# Editing a nanobody against a BrnT family toxin

The target is a bacterial BrnT family toxin.

Target sequence: MAKHHVTCHEARQVLLSGPGIRFAEKGYTEGENVYAAFGQTPGGRYLAVFFIYKQTLKTAVIISARDMSDKERNAYGRK

Starting nanobody, numbered sequentially along the chain: QVQLVETGGGLVQPGGSLRLSCTASGFSFDLYDMYWVRQAPGKGLEWLSEIDPDGDSTSYADSVKGRFTISRDNAKNTLYLQMNSLQPDDTAVYFCAKTIRAGLPPTPGNMYWGQGTQVTVSS

Folding the sequences together gives this model.
């Protein structure tokens, strides 16, 4: 399994690009669930960016990111 | 909340086989790498196997390579470990695991664990 570093800049680019959003994980605290943003960077990289949306602060906190899997990339391309 | 529940352990004779299952809830299973680890009596945690979100890429520790097979069924939110040619040294509690955040390395401080299932290989 190949794991690639995703820079903070790349992750932010995806979040600002109007990405597709999926639920990823229940948070321990209600209202702090983890979501995944699926998008492509200007450099052509297909990413899944994991973040918590803090409703009280109206902010997204990026927690991790990875390249899309093959199935995710295929689904993303069919939109 | 996030839950991982291992089943399928038991007592088996040397040379035997077992299939472990891990049922997952509280997260989107198909977004995460999944892992099997074990802890033998009096020993630390041993990483055994890893599978990517799609199930297309797998890896194994040398100690189990060729005998154990990791797989997943994303439609059932279930991870599997097929264990063949079991030896007494395989006696351990087996844990299903995921990283606490997607993309993190699978170190002990980064892992979410199930309760484990006991496997005992004895004559």
């Amino acid at each position: 399994m190949a794991k690639h570093h995703v820079t903070c800049h790349e992750a932010r680019q995806v979040l600002l690009s109007g990405p597709g959003i999926r639920f990823a994980e229940k948070g321990y605290t209600e209202g702090e669930n983890v979501y995944a943003a699926f998008g492509q960077t200007p450099g052509g990289r297909y990413l899944a960016v994991f973040f918590i949306y803090k409703q009280t602060l109206k902010t997204a906190v990026i927690i991790s990111a990875r390249d899309m899997s093959d199935k995710e990339r295929n689904a993303y391309g069919r939109k | 909340q996030v839950q991982l529940v291992e089943t399928g352990g038991g007592l088996v004779q040397p040379g035997g086989s077992l299939r472990l299952s891990c049922t997952a809830s509280g997260f989107s299973f198909d977004l995460y790498d999944m892992y099997w680890v074990r802890q033998a009596p009096g020993k630390g945690l041993e990483w055994l196997s890893e599978i990517d979100p799609d199930g297309d890429s797998t890896s194994y520790a040398d100690s189990v390579k060729g005998r154990f097979t990791i797989s997943r069924d994303n439609a059932k939110n279930t991870l599997y470990l097929q264990m063949n040619s079991l030896q007494p040294d395989d006696t351990a509690v087996y844990f299903c695991a995921k990283t606490i955040r997607a993309g993190l390395p699978p170190t002990p401080g980064n892992m979410y664990w199930g309760q484990g299932t006991q496997v005992t290989v004895s004559s």

All structures and outcomes described here are computed, not measured.

## 1. Gly26→Glu and Glu50→Tyr

In the binder's CDR1, Gly26 forms a backbone hydrogen bond with target Lys26, while Glu50 in CDR2 makes a salt bridge with target Lys3. The pair of edits is predicted to be neutral, so the starting design remains the parent sequence, the best so far and the base for further edits.

Glu26 keeps the hydrogen bond, which needs no particular side chain. Tyr50 has no stable contact, suggesting that the salt bridge is dispensable.

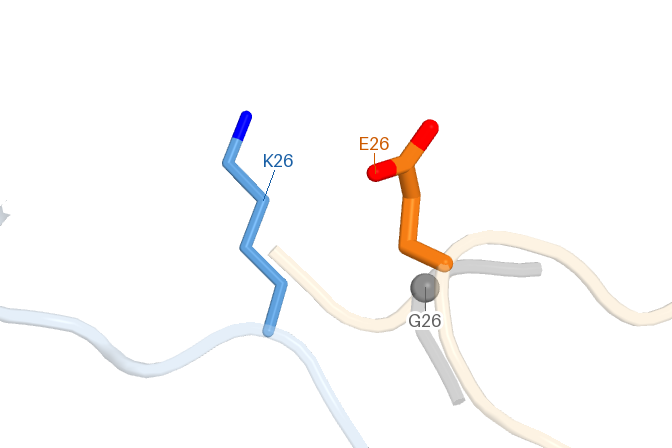
Gly26→Glu beside target Lys26, with the old side chain gray, the new one orange and the target blue. Here and below, any dashes link polar atoms that lie close in one sampled model; the text goes by what most predictions agree on, which may be fewer bonds.

## 2. Ser28→Ile

Ser28 in CDR1 rests against target Ala24 and hydrogen-bonds to the strand backbone at Phe23 and Ala24. The variant ranks far lower, and its position on the target is uncertain. Isoleucine lacks the hydroxyl and adds branched bulk, probably a poor match so close to the target's backbone.

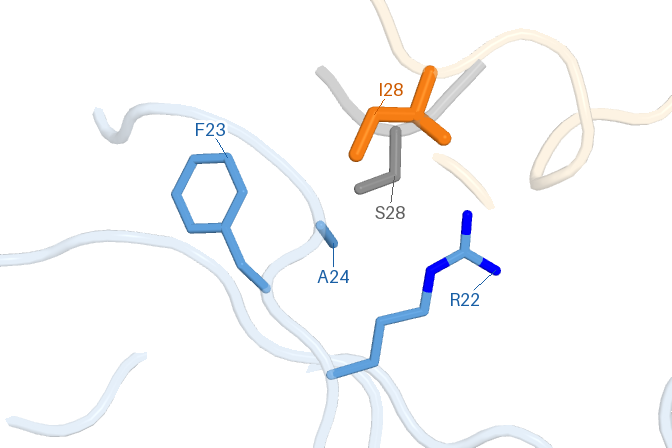
Ser28→Ile with target Arg22, Phe23 and Ala24.

## 3. Leu31→Gln and Lys98→His

Leu31 in CDR1 lies against target Arg22, Ala24 and Phe50, and its backbone hydrogen-bonds to target Arg66. Lys98 in CDR3 forms a salt bridge with target Glu25.

The edits are predicted to be strongly deleterious, and no reliable arrangement emerges. Glutamine brings a polar amide to a largely hydrophobic patch, and histidine is mostly uncharged, so either could be responsible.

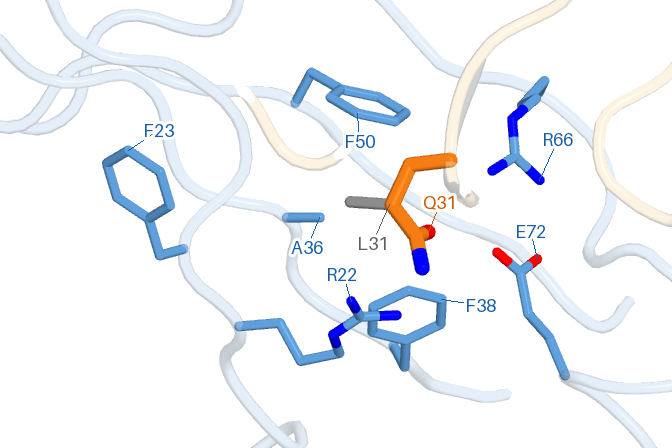
Leu31→Gln, overlaid on the parent's pose, near target Arg22, Phe38, Phe50 and Arg66.

## 4. Ser28→Ala, Asp30→Glu and Leu31→Phe

In CDR1, Ser28 bonds to the target strand, Asp30 pairs with target Arg22, and Leu31 covers target Phe50. This combination ranks lower than the parent sequence. Its contacts cannot be read with confidence, but a missing hydroxyl, a longer acid or a bulky ring could each disturb a close fit.

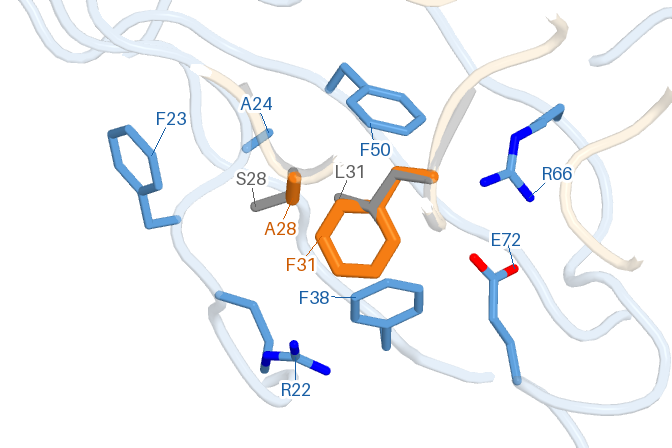
Leu31→Phe and Ser28→Ala near target Arg22, Phe23, Ala24 and Phe50.

## 5. Leu31→Tyr and Asp54→Ser

Binder Leu31 occupies the hydrophobic patch. Asp54 in CDR2 hydrogen-bonds to target Ser69 and the backbone of Asp70 and Lys71, and leans on Lys71.

The variant falls far below the parent sequence, with no dependable placement. Aspartate suits the exposed backbone amides at the start of a helix, which serine may serve less well, and tyrosine may crowd the patch.

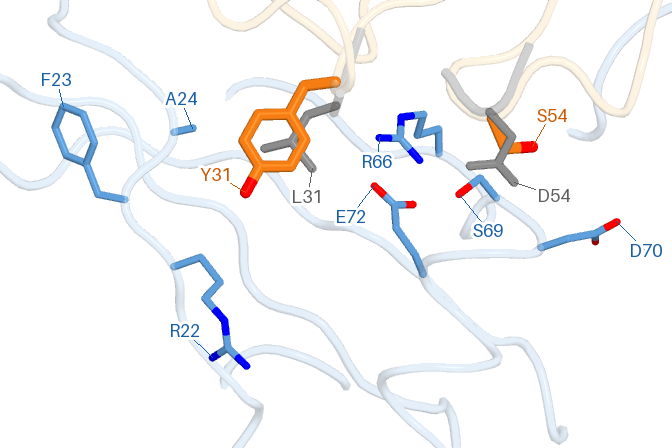
Leu31→Tyr and Asp54→Ser near target Arg22, Arg66, Ser69 and Asp70.

## 6. Asp30→Glu, Arg101→Tyr and Leu104→Trp

Binder Asp30 pairs with target Arg22. In CDR3, Arg101 rests on target Ile63, and Leu104 has no consistent partner. Together the edits are predicted to be deleterious. The complex is too uncertain to explain why, though altered salt-bridge geometry and the bulk of tryptophan are candidates.

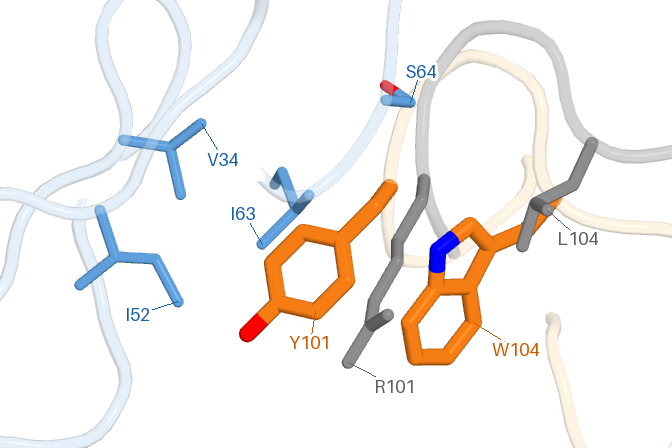
Arg101→Tyr and Leu104→Trp with target Val34, Ile52, Ile63 and Ser64.

## 7. Ser28→Arg, Tyr32→Val and Ser57→Ile

Binder Ser28 bonds to the target strand, and Tyr32 in CDR1 hydrogen-bonds to target Glu25. Ser57 in CDR2 makes no lasting contact.

This design ranks far lower and finds no convincing position. Valine cannot replace the tyrosine hydroxyl, and step 2 suggests that a large residue at 28 could be damaging by itself.

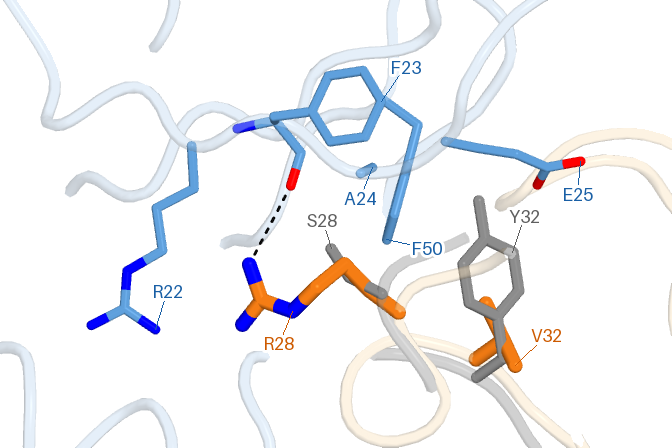
Ser28→Arg and Tyr32→Val near target Phe23, Ala24, Glu25 and Phe50.

## 8. Asp30→Glu, Leu31→Phe and Asp56→Ser

Binder Asp30 and Leu31 both meet target Arg22, while Asp56 in CDR2 sits near the like-charged target Asp70. The result ranks lower, again without a trustworthy arrangement. Any relief of repulsion seems to be outweighed, plausibly by the CDR1 edits shared with step 4.

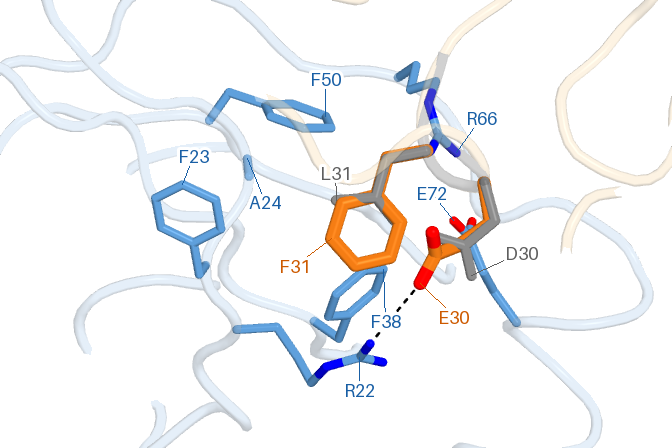
Leu31→Phe and Asp30→Glu near target Arg22, Phe38, Phe50 and Arg66.

## 9. Asp52→Glu, Asp56→Asn and Arg101→Ser

Asp52 in CDR2 has no regular contact, binder Asp56 lies near target Asp70, and binder Arg101 touches target Ile63. The ranking is essentially unchanged, and the edits are not kept.

Glu52 stays unengaged, Ser101 still meets Ile63, and Asn56 only grazes Asp70. However, binder Asp54 loses its hydrogen bonds to target Ser69 and Lys71 and now sits near the charge of Asp70. One repulsion may simply have replaced another.

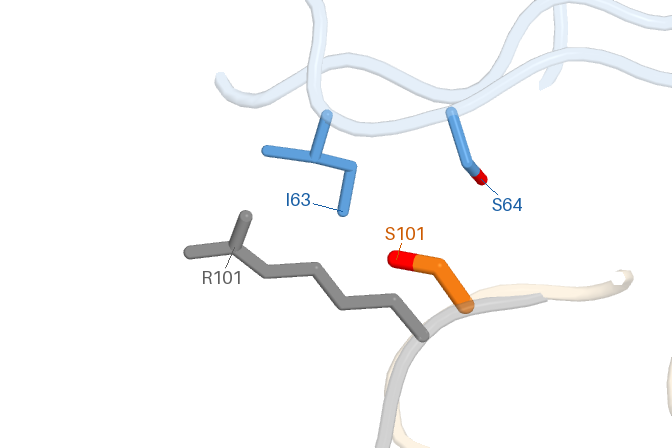
Arg101→Ser with target Ile63 and Ser64.

## 10. Arg101→Tyr

Binder Arg101, which lies against target Ile63, is now edited alone. The change is predicted to be neutral, and the parent sequence stays. The ring reaches target Val34 and Ile52 as well as Ile63, so broader contact need not raise the ranking. The drop in step 6 therefore probably involves the other edits there.

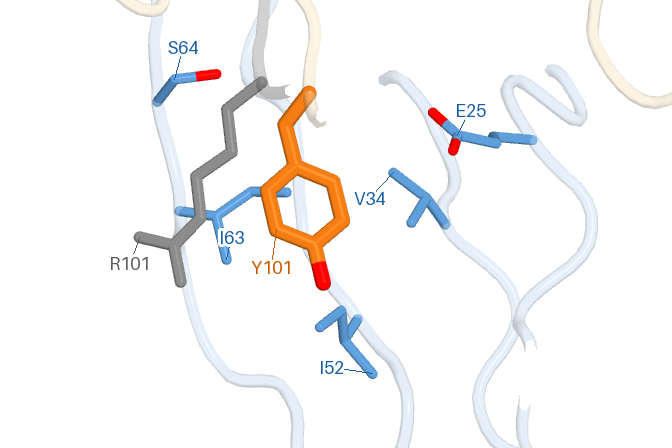
Arg101→Tyr near target Val34, Ile52 and Ile63.

## 11. Phe27→Tyr and Ala102→Ser

Phe27 in CDR1 rests on target Glu25. Ala102 in CDR3 touches target Phe50 and hydrogen-bonds through its backbone to target Ser64. The modelled interface improves, and both edits enter the parent sequence.

The new residues preserve those contacts, and Ser102 adds a hydrogen bond to target Arg66. Binder Tyr32 settles against target Ala24 and Phe50, and binder Tyr112 bonds to Glu25, although Arg101 leaves target Ile63. Adding a polar contact with little bulk plausibly helps, but Tyr27 may contribute too.

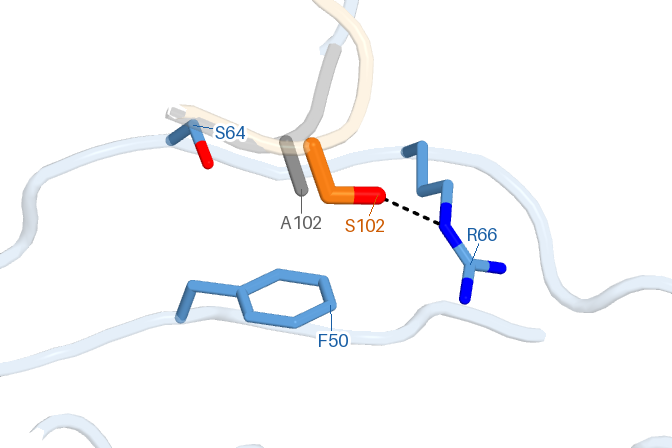
Ala102→Ser with target Phe50, Ser64 and Arg66.

## 12. Pro53→Val

Pro53 in CDR2 only brushes target Arg66. With valine the design ranks higher and becomes the parent sequence.

Val53 makes only glancing contact with target Arg66 and Ser69. Binder Arg101 regains target Ile63, while binder Tyr32 loses target Phe50. These contacts do not explain the gain; removing proline's backbone constraint may let the loop settle better.

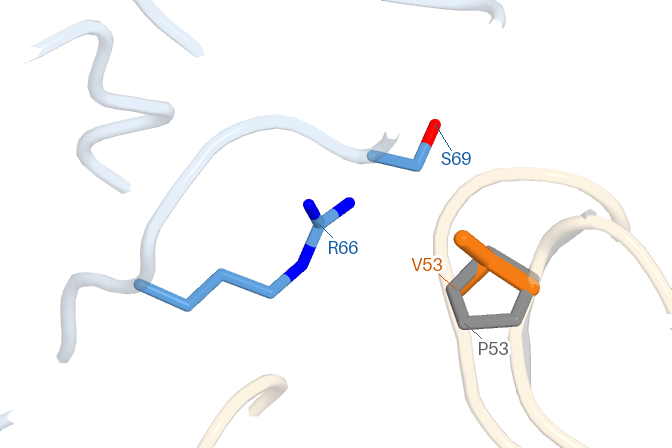
Pro53→Val with target Arg66 and Ser69.

## 13. Leu31→Gln, Ser57→Gly and Ser102→Asp

Binder Leu31 fills its patch, which now includes target Phe38. Binder Ser57 skims target Met1, and Ser102 engages target Phe50, Ser64 and Arg66.

The set is predicted to be strongly deleterious and leaves the binding mode unresolved. As in step 3, glutamine may sacrifice hydrophobic packing. Burying aspartate beside Phe50 could also be costly, despite the nearby arginine.

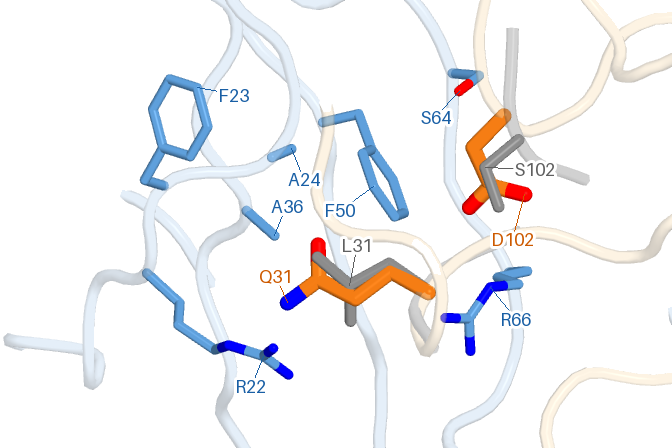
Leu31→Gln and Ser102→Asp, overlaid on the parent's pose, near target Ala24, Phe50, Ser64 and Arg66.

## 14. Arg101→Tyr and Ser102→Ala

Binder Arg101 touches target Ile63, and Ser102 offers its hydroxyl to target Arg66. Here the modelled interface deteriorates.

Tyr101 covers target Val34 and Ile63, and Ala102 retains target Phe50 and Ser64. The bond to Arg66 disappears, as does that between binder Tyr112 and target Glu25. Since Tyr101 is neutral in step 10, the lost serine is the likelier cause.

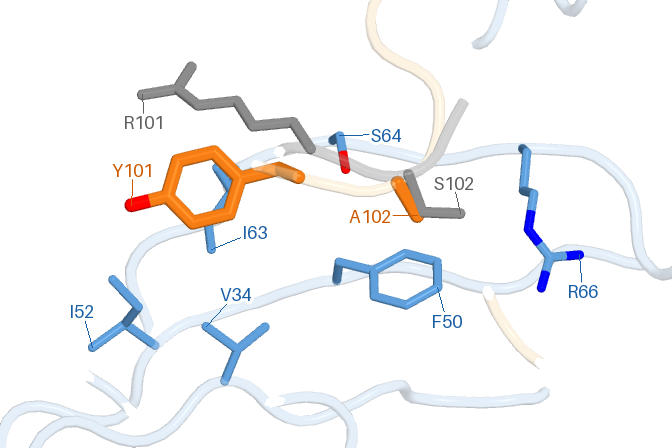
Ser102→Ala and Arg101→Tyr near target Val34, Phe50, Ile63 and Arg66.

## 15. Gly26→Leu, Lys98→Gly and Gly103→Glu

Binder Gly26 bonds to the backbone of target Lys26, and Lys98 pairs with target Glu25. Gly103 in CDR3 lightly contacts target Lys3, Ala65 and Arg66. The modelled interface deteriorates sharply.

None of the new residues holds a contact. Binder Val2 and Tyr27 leave Glu25, and Ser28 loses its backbone bond to target Ala24. New packing, such as binder Ile100 on target Phe50, suggests a shifted binder, perhaps because the salt bridge is gone or the glycine sites lack room.

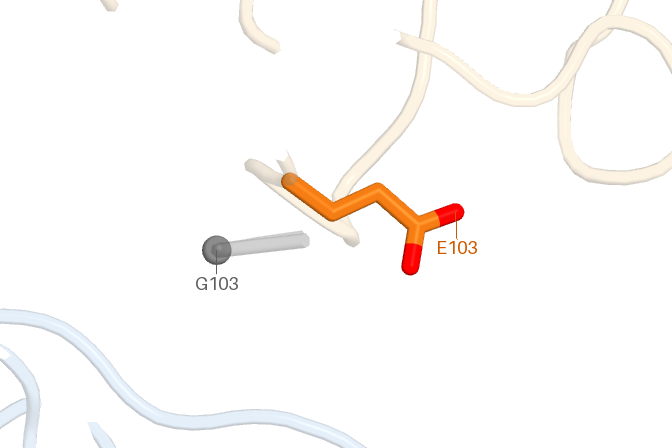
Gly103→Glu, with the old binder overlaid on the new pose and no target residue close enough to draw.

## 16. Leu31→Val, Asp54→Ser and Gly103→Leu

Binder Leu31 spans the hydrophobic patch, Asp54 holds the start of the target helix, and Gly103 skims the surface around target Ala65. This variant ranks lower.

Val31 keeps target Ala24 and Phe50 but misses Arg22 and Phe38. Ser54 has only a backbone hydrogen bond to target Lys71, Leu103 grazes target Ile63, and binder Ser102 loses its bond to target Arg66. The shorter side chains at 31 and 54 appear to lack reach, though no edit is isolated.

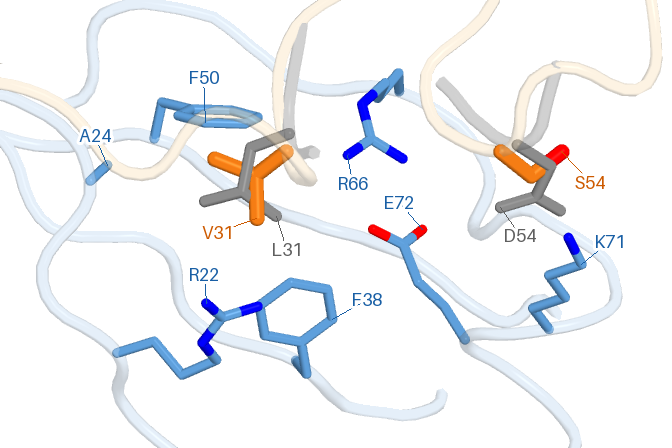
Leu31→Val and Asp54→Ser near target Arg22, Phe38, Phe50 and Lys71.

## 17. Glu50→Ile

In the current parent sequence, binder Glu50 makes only faint contact with target Met1. The edit is predicted to be neutral and is not carried forward. Ile50 has no stable partner, while binder Tyr32 and Tyr112 gain packing against target Phe50 and Glu25, respectively. As in step 1, this position seems tolerant.

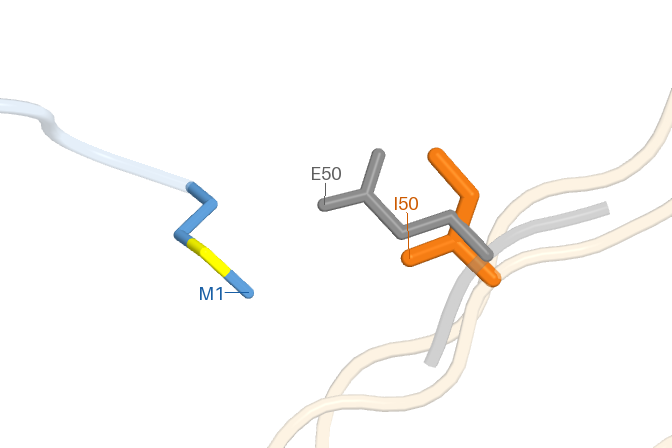
Glu50→Ile with target Met1.

## 18. Thr99→Pro, Ile100→Arg and Arg101→Tyr

In CDR3, Thr99 has no persistent contact, Ile100 brushes target Glu25, and Arg101 rests on target Ile63. The combination is predicted to be beneficial, and all three edits are kept.

The edited positions touch much what they did before. Elsewhere, binder Tyr32 returns to target Phe50, Glu50 pairs with target Lys3, and Leu104 meets target Ser64. Proline may steady the loop, and Arg100 may suit the nearby acid, but neither can be credited separately.

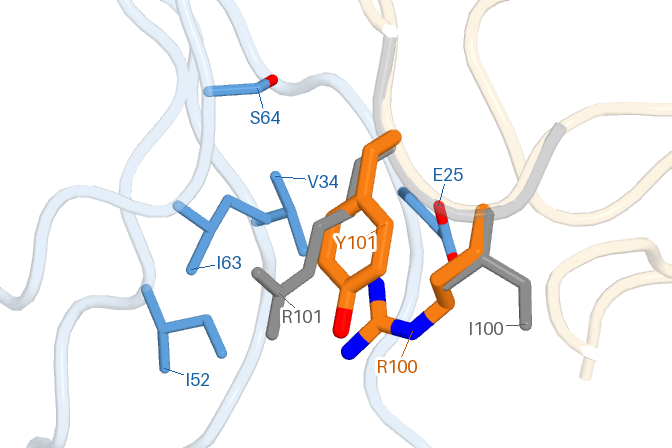
Arg101→Tyr and Ile100→Arg near target Glu25, Val34, Ile52 and Ile63.

## The resulting design and what the target wants

The best design comes from step 18 and ranks far higher than the start, with a confidently predicted interface. It carries Phe27→Tyr, Pro53→Val, Thr99→Pro, Ile100→Arg, Arg101→Tyr and Ala102→Ser.

Final sequence: QVQLVETGGGLVQPGGSLRLSCTASGYSFDLYDMYWVRQAPGKGLEWLSEIDVDGDSTSYADSVKGRFTISRDNAKNTLYLQMNSLQPDDTAVYFCAKPRYSGLPPTPGNMYWGQGTQVTVSS

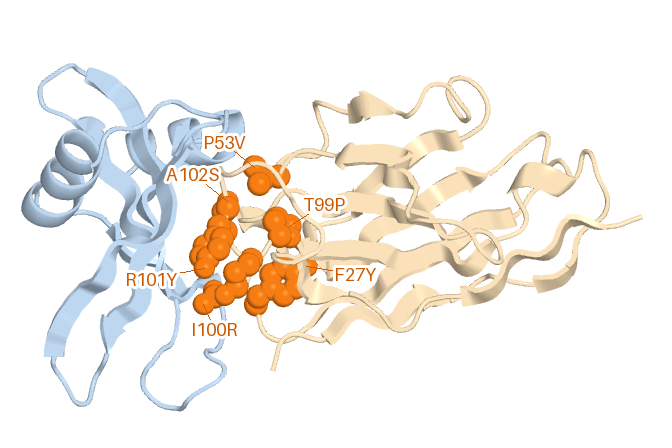
The final complex, with the target pale blue, the binder pale orange and side chains that differ from the start as orange spheres.

The predictions favor a CDR1 fitted closely to the target's Arg22–Glu25 strand, with a small hydroxyl side chain at binder position 28 and leucine at 31 against target Phe38 and Phe50. Polar partners surround this core: binder Asp30 for target Arg22, Tyr32 and Lys98 for target Glu25, and Asp54 for the start of the target helix. Binder Asp33 also pairs with target Lys3, but is never varied.

They also favor serine at binder position 102, within reach of target Arg66, and valine over proline at 53. Pro99, Arg100 and Tyr101 are favored as a group, while binder positions 50 and 101 accept quite different side chains.

Lower-ranked designs put bulk at binder position 28, make 31 polar, aromatic or shorter, lengthen Asp30, charge 102, enlarge Gly103, or replace Tyr32, Asp54 or Lys98. Only the first is tested alone, so the other warnings are inferences from combined edits.